# Fitting a nanobody to the helical face of a HEPN domain protein

A surface that mixes charged and greasy side chains poses an awkward problem: a binder has to cover the hydrocarbon while compensating any charges it takes away from water. The site on this MAE-28990/MAE-18760-like HEPN domain-containing protein from Rhizobium was such a surface, largely helical, with glutamates and arginines set among leucines and a tryptophan.

Target sequence: MQPEVGPHPTLRDLASEIGTVQVYWSYLEAEMRRQLLEGDDRQPDRTPVVYRWRTFIRRALDPATCEELTERLDGIARWRNLLAHGIRSTSANPWQEASAFVECAGFDGVIHRLSIGEIRSLAEEIDRFRRVIRR

Starting nanobody (VHH): EVQLVESGGGLVQPGGSLRLSCVGSGRISRILSMGWYRQAPGQEPEFLARITLNGYTVYADSVKGRFTISRDLAKSTVYLQMDYLKPEDTAVYYCNARFFSPRDDAWGQGTQVTVSS

The predicted pose of the binder on its target:
């Protein structure tokens, strides 16, 4: 059975998948905020929660576990940041399956093209990571 | 890290079929998607098909309906079933892996497919 991505994705479909990435990222941040309140001193409100959480786990977890979680977080955070701030172009032609993609780049200028299916997979990985870090 | 080895290429008559395999070694969980490309001498590489770790597929229009990408996660293997082959499908076929981090893709060494009567 094919995944739920339709045969003719539209720009609305693409935007929906990008939006899901943002929603799941927000859930991840909420879980991190919950852990910070339960297990650490309060920090200034304006410090980004992901940065505070990385600092927290360095003190709370063994080095091997911390390294593994940090590597996974770094990967998904870079993709999410590129989708949030680095989009260079979008394409969605409902008459062509391969036309639904996003091109994004960060400061290194390297262009990455992500299909709508890949964006959906990233969202699922973000949510899987949230479940992994929940105790 | 991920290393990719393609197999299944060869000589086939027009209208025939081949199944290419790409075996990956390393941590499959770091792979976002895997895909197939081909390159004929003197031409740019051509995208053919891509499948994500969780099963979403996309195909180039030129091969849609004739080629099918699939995967076997237990064997760390992706397949390209090629049907109704034409002489213009003659090329070196490459397997590609993309990661859950924006770094360089992994590429296989390629396998030759020749369609000739």
């Amino acid at each position: 059975m094919q995944p739920e991505v339709g045969p003719h994705p539209t720009l609305r479909d693409l935007a929906s998948e990008i939006g899901t990435v943002q929603v799941y990222w927000s859930y991840l941040e909420a879980e991190m905020r919950r852990q910070l309140l339960e297990g650490d001193d309060r920090q200034p409100d304006r410090t980004p929660v992901v940065y505070r959480w990385r600092t927290f786990i360095r003190r709370a977890l063994d080095p091997a576990t911390c390294e593994e979680l940090t590597e996974r977080l770094d990967g998904i955070a870079r993709w999410r940041n590129l989708l949030a701030h680095g989009i260079r172009s979008t394409s969605a032609n409902p008459w062509q399956e391969a036309s639904a993609f996003v091109e994004c780049a960060g400061f290194d200028g390297v262009i990455h093209r992500l299909s709508i299916g890949e964006i959906r997979s990233l969202a699922e990985e973000i949510d899987r990571f949230r479940r992994v870090i929940r105790r | 890290e991920v290393q990719l080895v393609e197999s299944g290429g060869g000589l086939v008559q027009p209208g025939g079929s081949l199944r290419l395999s790409c075996v990956g070694s390393g941590r499959i969980s770091r792979i976002l998607s895997m895909g197939w490309y081909r390159q004929a001498p003197g031409q740019e590489p051509e995208f053919l098909a891509r499948i994500t770790l969780n099963g979403y597929t996309v195909y180039a229009d030129s091969v849609k309906g004739r080629f099918t990408i699939s995967r076997d996660l237990a064997k760390s293997t992706v397949y390209l079933q090629m049907d109704y082959l034409k002489p213009e499908d003659t090329a070196v076929y490459y397997c590609n892996a993309r990661f859950f981090s924006p770094r360089d893709d992994a590429w296989g060494q390629g396998t030759q497919v020749t369609v000739s009567s």

Every structure and binding outcome described here was predicted by computation, and none was measured. Residues are numbered sequentially along each chain, without an antibody numbering scheme. Each trial mutated the incumbent, the best design up to that point, and was compared with it.

## Trial 1: L32N/F100K

The binder's Leu32, in CDR1, lay against target Glu118 and Ser121, while Phe100, in CDR3, rested on target Glu125. With L32N/F100K introduced, the predicted affinity fell sharply.

The variant could not be placed reliably on the target. Losing two hydrophobic side chains probably cost more than a lysine near Glu125 could repay, although the blame could not be divided between them.

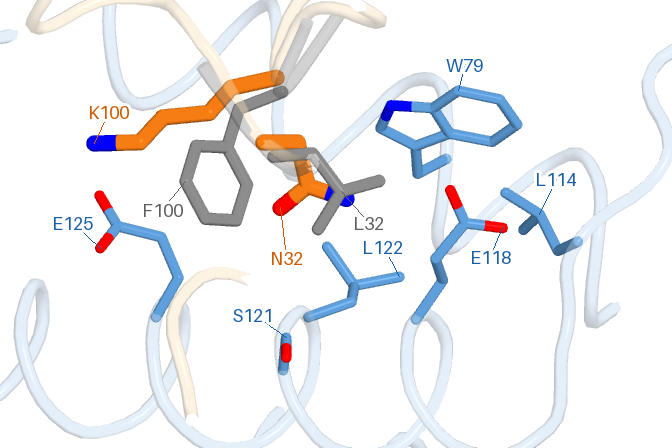
L32N/F100K laid onto the earlier pose near target Glu118, Ser121 and Glu125, with old side chains gray, new ones orange and target residues blue. Each close-up shows one of several predicted models, with close polar atoms joined by dashes; the description keeps to bonds found in a majority of the models.

## Trial 2: T52A

Thr52, in CDR2, touched target Gly117 and Glu118 and hydrogen-bonded to Ser121. The modelled complex bearing T52A was about as tight as the incumbent's.

Alanine kept both packing contacts but lost the hydrogen bond. The binder's Asn54 gave up its bond to target Glu124 and gained a backbone one to Ser121. The threonine hydroxyl seemed dispensable, but the mutation was not kept.

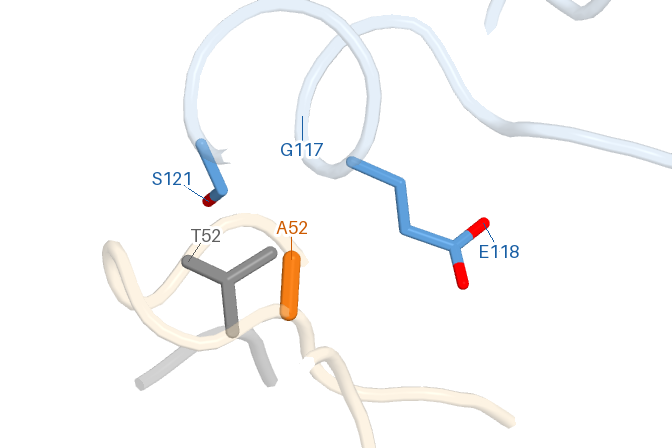
T52A beside target Gly117, Glu118 and Ser121.

## Trial 3: L32M

This trial changed only the binder's Leu32, which sat against target Glu118 and Ser121. The computed verdict on L32M was beneficial, and the variant became the incumbent.

Methionine touched Glu118 and Trp79. Elsewhere, the binder's Phe100 picked up target Ser121, and Asn54 lost its hydrogen bond to that serine. An unbranched, flexible side chain plausibly fitted better between the target's helices.

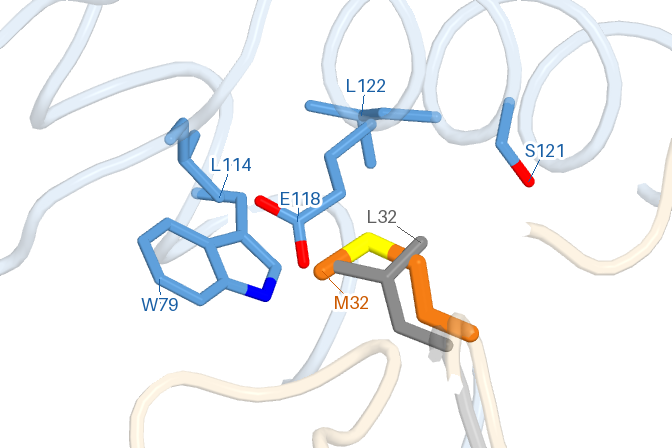
L32M among target Trp79, Leu114, Glu118, Ser121 and Leu122.

## Trial 4: S33D

Ser33, in CDR1, nestled against target Glu118 and hydrogen-bonded to it. In a word, the prediction for S33D was worse, and by a wide margin.

No convincing binding mode emerged. Aspartate would have replaced a hydrogen-bond donor with a negative charge beside the glutamate, a likely source of repulsion.

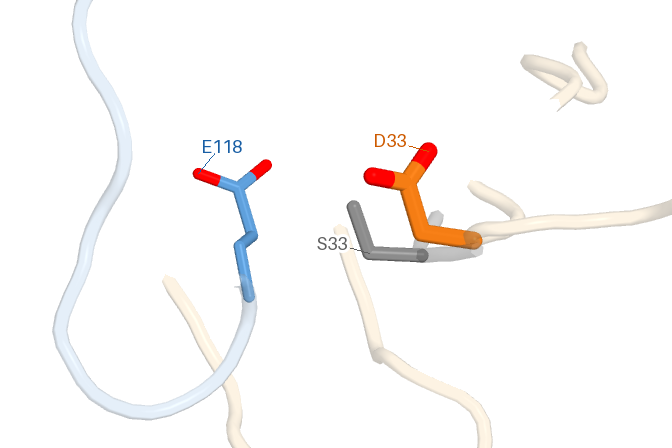
S33D next to target Glu118.

## Trial 5: S33G

The binder's Ser33, still bonded to target Glu118, was next replaced by glycine. Here the mutation lowered predicted binding severely.

The pose was again uncertain. Glycine brought neither charge nor bulk, which suggested that the serine hydroxyl itself mattered, though a floppier loop may also have contributed.

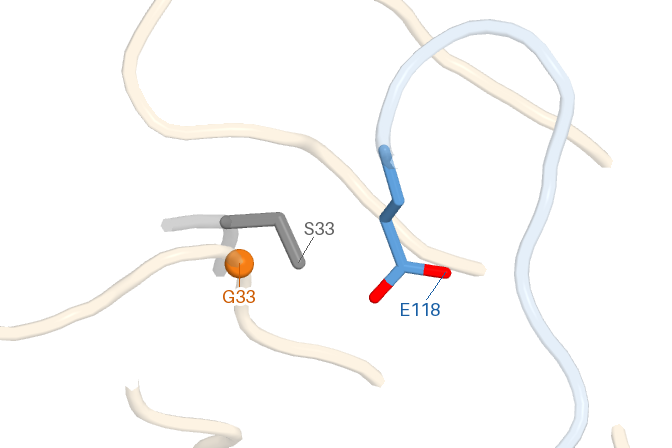
S33G next to target Glu118.

## Trial 6: R98V

Arg98, in CDR3, lay along target Glu118 and formed a salt bridge with it. The R98V variant was expected to bind far less tightly than the incumbent.

Valine only grazed the glutamate. Short and uncharged, it presumably left that carboxylate short of a partner in the interface.

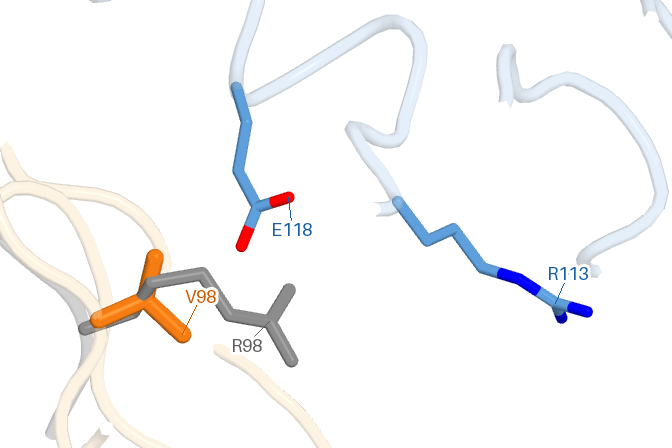
R98V with target Arg113 and Glu118.

## Trial 7: F100H

The binder's Phe100 now covered target Ser121, Leu122 and Glu125. With F100H introduced, the computed affinity dropped steeply.

The models gave no trustworthy arrangement of the pair. Histidine kept a ring, but a smaller and more polar one, probably a poor cover for the leucine and the aliphatic part of the glutamate.

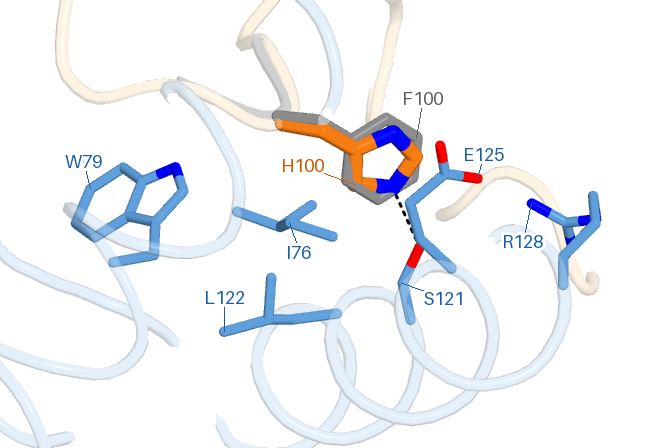
F100H near target Ser121, Leu122 and Glu125.

## Trial 8: S101T

Ser101, in CDR3, touched target Gly75. The complex with S101T was predicted to be essentially no different in strength, and the incumbent stood.

Threonine kept the Gly75 contact, so an extra methyl evidently fitted. Small shifts elsewhere seemed to cancel: the binder's Met32 reached target Leu114, for example, while Phe100 slipped off Ser121.

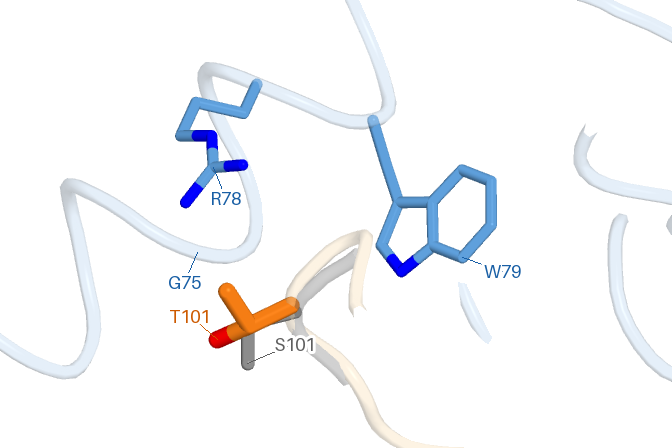
S101T beside target Gly75, Arg78 and Trp79.

## Trial 9: S101A

The same binder serine, against target Gly75, was then trimmed to alanine. The computed verdict on S101A was inconsequential, and serine stayed.

Alanine still met Gly75, and the binder's Met32 again reached target Leu114. This hydroxyl appeared to contribute little.

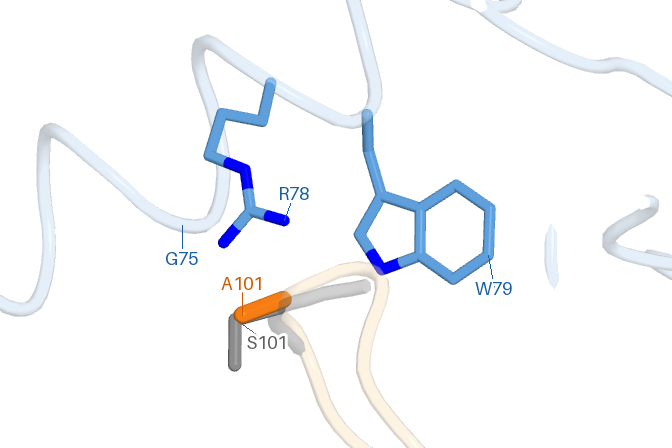
S101A beside target Gly75, Arg78 and Trp79.

## Trial 10: N54D

Asn54, in CDR2, hydrogen-bonded to target Glu124. The prediction for N54D came down to one word, better, and the mutation was carried forward.

Aspartate touched Ser121 and Glu124, hydrogen-bonded to Ser121 and formed a salt bridge with target Arg128. The binder's Thr52 also bonded to Ser121. With almost no change in shape, the new charge was the likely benefit, the nearby arginine outweighing any repulsion from Glu124.

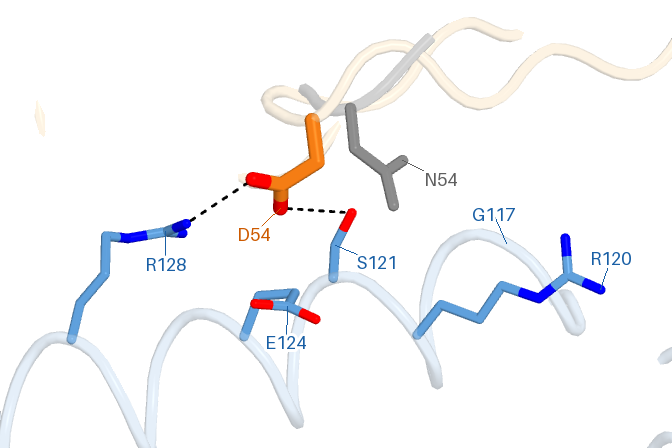
N54D among target Arg120, Ser121, Glu124 and Arg128.

## Trial 11: S33F

Phenylalanine was tried in place of the binder's Ser33, the hydrogen-bond partner of target Glu118. Here S33F greatly reduced predicted binding.

No dependable pose was found. The ring could not replace the hydrogen bond and may have crowded the glutamate. Acidic, minimal and bulky replacements had all fared badly, pointing to a need for a small donor.

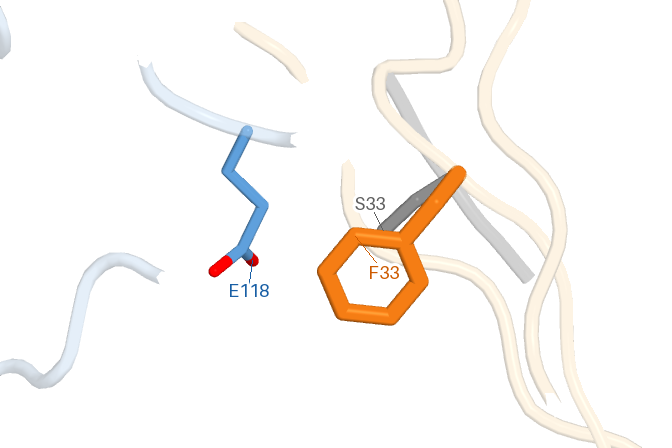
S33F next to target Glu118.

## Trial 12: S101F

The binder's Ser101, resting on target Gly75, was changed to phenylalanine. The S101F variant was expected to hold the target much more weakly than the incumbent did.

It had no well-defined position on the target. Since alanine and threonine had been tolerated, size was the probable trouble, with too little room for a ring so close to the helix.

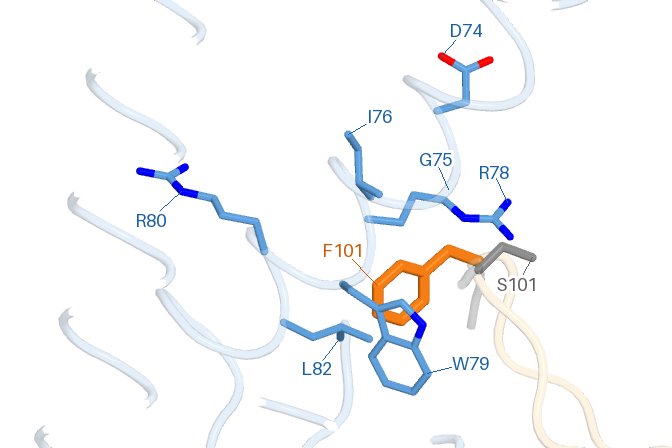
S101F laid onto the earlier pose near target Gly75, Arg78 and Trp79.

## Trial 13: F99M

Phe99, in CDR3, engaged target Trp79 through a backbone hydrogen bond. With F99M introduced, the predicted affinity rose, giving a new incumbent.

Methionine kept that bond and added no contact of its own. The binder's Met32 gained target Leu122, and Tyr56 gained Ser115 and Ile116, while Thr52 and Asp54 lost their bonds to Ser121. The local contacts did not explain the gain; the nanobody may have settled slightly differently.

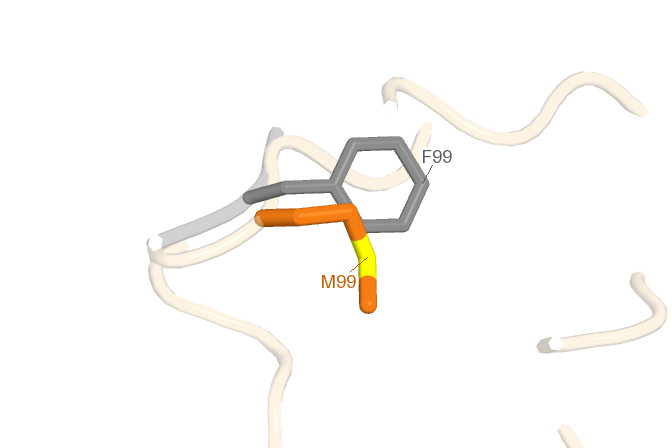
F99M, with no target residue close enough to be drawn.

## Trial 14: R50K/Y56W

In CDR2, Arg50 formed a salt bridge with target Glu118, and Tyr56 lay across Ala98, Ser115, Ile116 and Gly117. The modelled complex bearing R50K/Y56W was looser than the incumbent's.

Lysine preserved the salt bridge. Tryptophan kept Ile116 and Gly117 but traded Ala98 and Ser115 for target Pro9, and the binder's Arg30 gained a salt bridge with Glu71. Either an ill-fitting indole or the loss of arginine's broader hydrogen bonding could have been responsible.

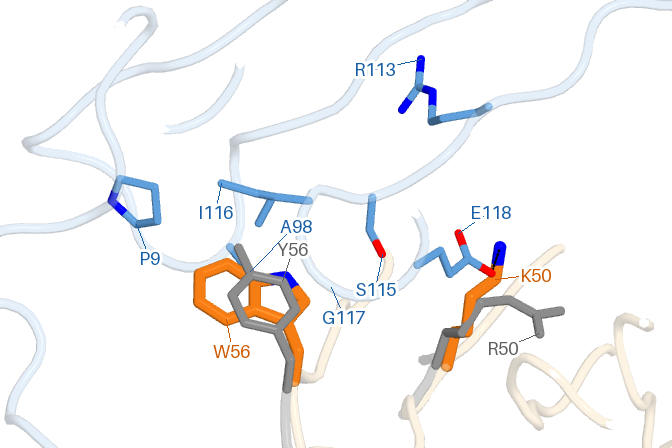
R50K/Y56W with target Pro9, Ala98, Ser115, Ile116, Gly117 and Glu118.

## Trial 15: M99L/F100Y

The binder's Met99 made a backbone hydrogen bond to target Trp79. Phe100 made a main-chain bond with Ile76 and covered Ser121, Leu122 and Glu125. The computed verdict on M99L/F100Y was neutral, so neither mutation was adopted.

All those contacts survived. Unless opposing effects cancelled, leucine could stand in for methionine, and tyrosine supplied the six-membered ring that histidine had lacked.

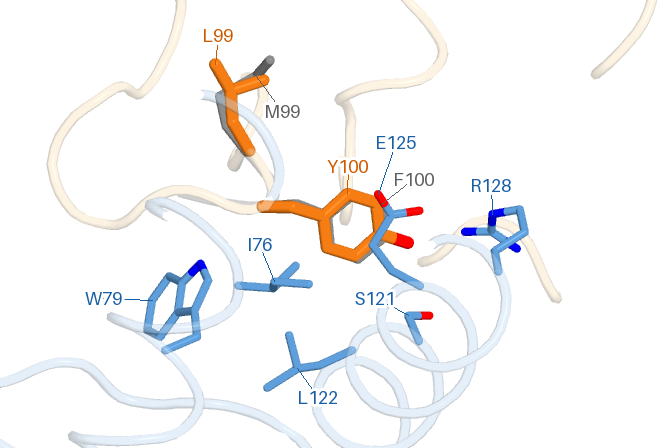
M99L/F100Y near target Ile76, Trp79, Ser121, Leu122 and Glu125.

## Trial 16: M32L

The binder's Met32, now touching target Trp79, Glu118 and Leu122, was returned to leucine. Summed up in a word, M32L was predicted to be worse, and methionine stayed.

Leucine also touched Trp79 and Glu118, but met Ser121 instead of Leu122. Contact with the tryptophan was therefore not enough; methionine's advantage more likely lay in its longer reach into the hydrophobic patch.

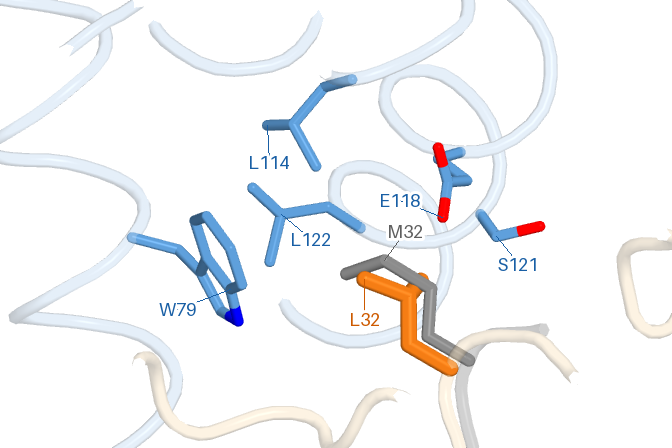
M32L among target Trp79, Glu118, Ser121 and Leu122.

## Trial 17: L53A/S101D

Leu53, in CDR2, had no persistent target contact, and Ser101 only brushed target Gly75, Arg78 and Trp79. Here L53A/S101D raised predicted binding, and both mutations were kept.

Ala53 remained out of steady contact, while Asp101 sat against Gly75 and formed a salt bridge with Arg78. A compact acid pairing with that arginine was an attractive explanation, but neither mutation was tested alone, and Ala53 could have acted through its loop.

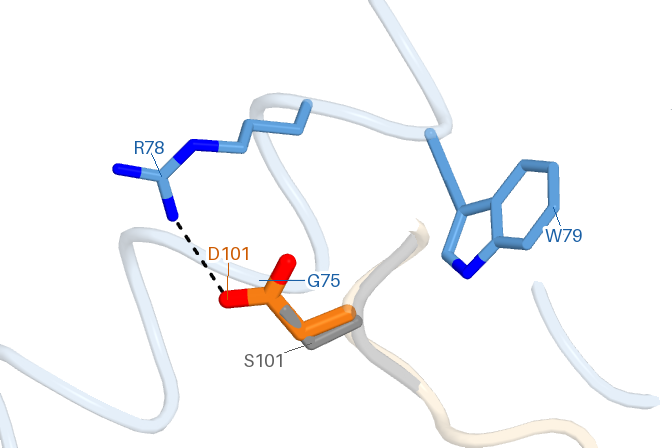
L53A/S101D, shown at position 101 beside target Gly75, Arg78 and Trp79.

## The resulting design

The best design overall carried L32M/L53A/N54D/F99M/S101D. It was predicted to bind far better than the starting nanobody, with a confidently modelled interface.

Final sequence: EVQLVESGGGLVQPGGSLRLSCVGSGRISRIMSMGWYRQAPGQEPEFLARITADGYTVYADSVKGRFTISRDLAKSTVYLQMDYLKPEDTAVYYCNARMFDPRDDAWGQGTQVTVSS

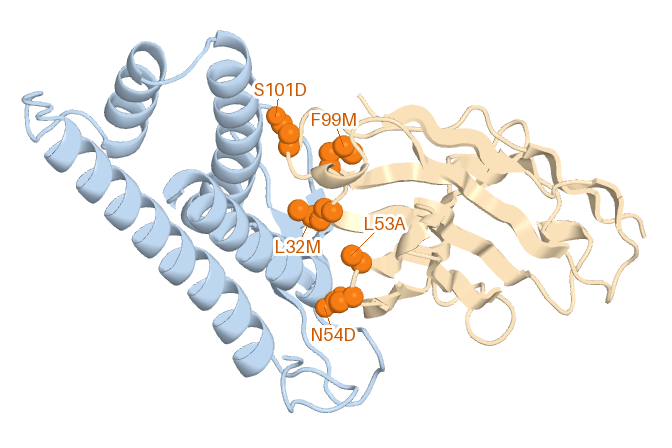
The final complex, with the target pale blue, the binder pale orange and side chains that differ from the start as orange spheres.

## What this target wants from a binder

The predictions favored surrounding target Glu118 with donors and positive charge. In the final model, the binder's Ser33 hydrogen-bonded to it, and Arg98 formed a salt bridge while also bonding to the backbone of target Arg113. Aspartate, glycine or phenylalanine at position 33, and valine at 98, were all heavily penalized.

Over the hydrophobic patch around target Trp79 and Leu122, the models preferred methionine at binder position 32 and phenylalanine, or probably tyrosine, at 100, where histidine was costly. Position 99 bonded through its backbone and did better with methionine than phenylalanine, with leucine apparently acceptable. Arg50 and Tyr56 were best left alone, on the evidence of one joint change.

Near the target's arginines, the predictions favored small acids. The binder's Asp54 paired first with Arg128 and finally with Arg120, suggesting that the basic neighborhood mattered more than one partner. Asp101 paired with Arg78, though its benefit was never separated from that of Ala53. That position accepted small side chains, and a bulky ring was the thing to avoid.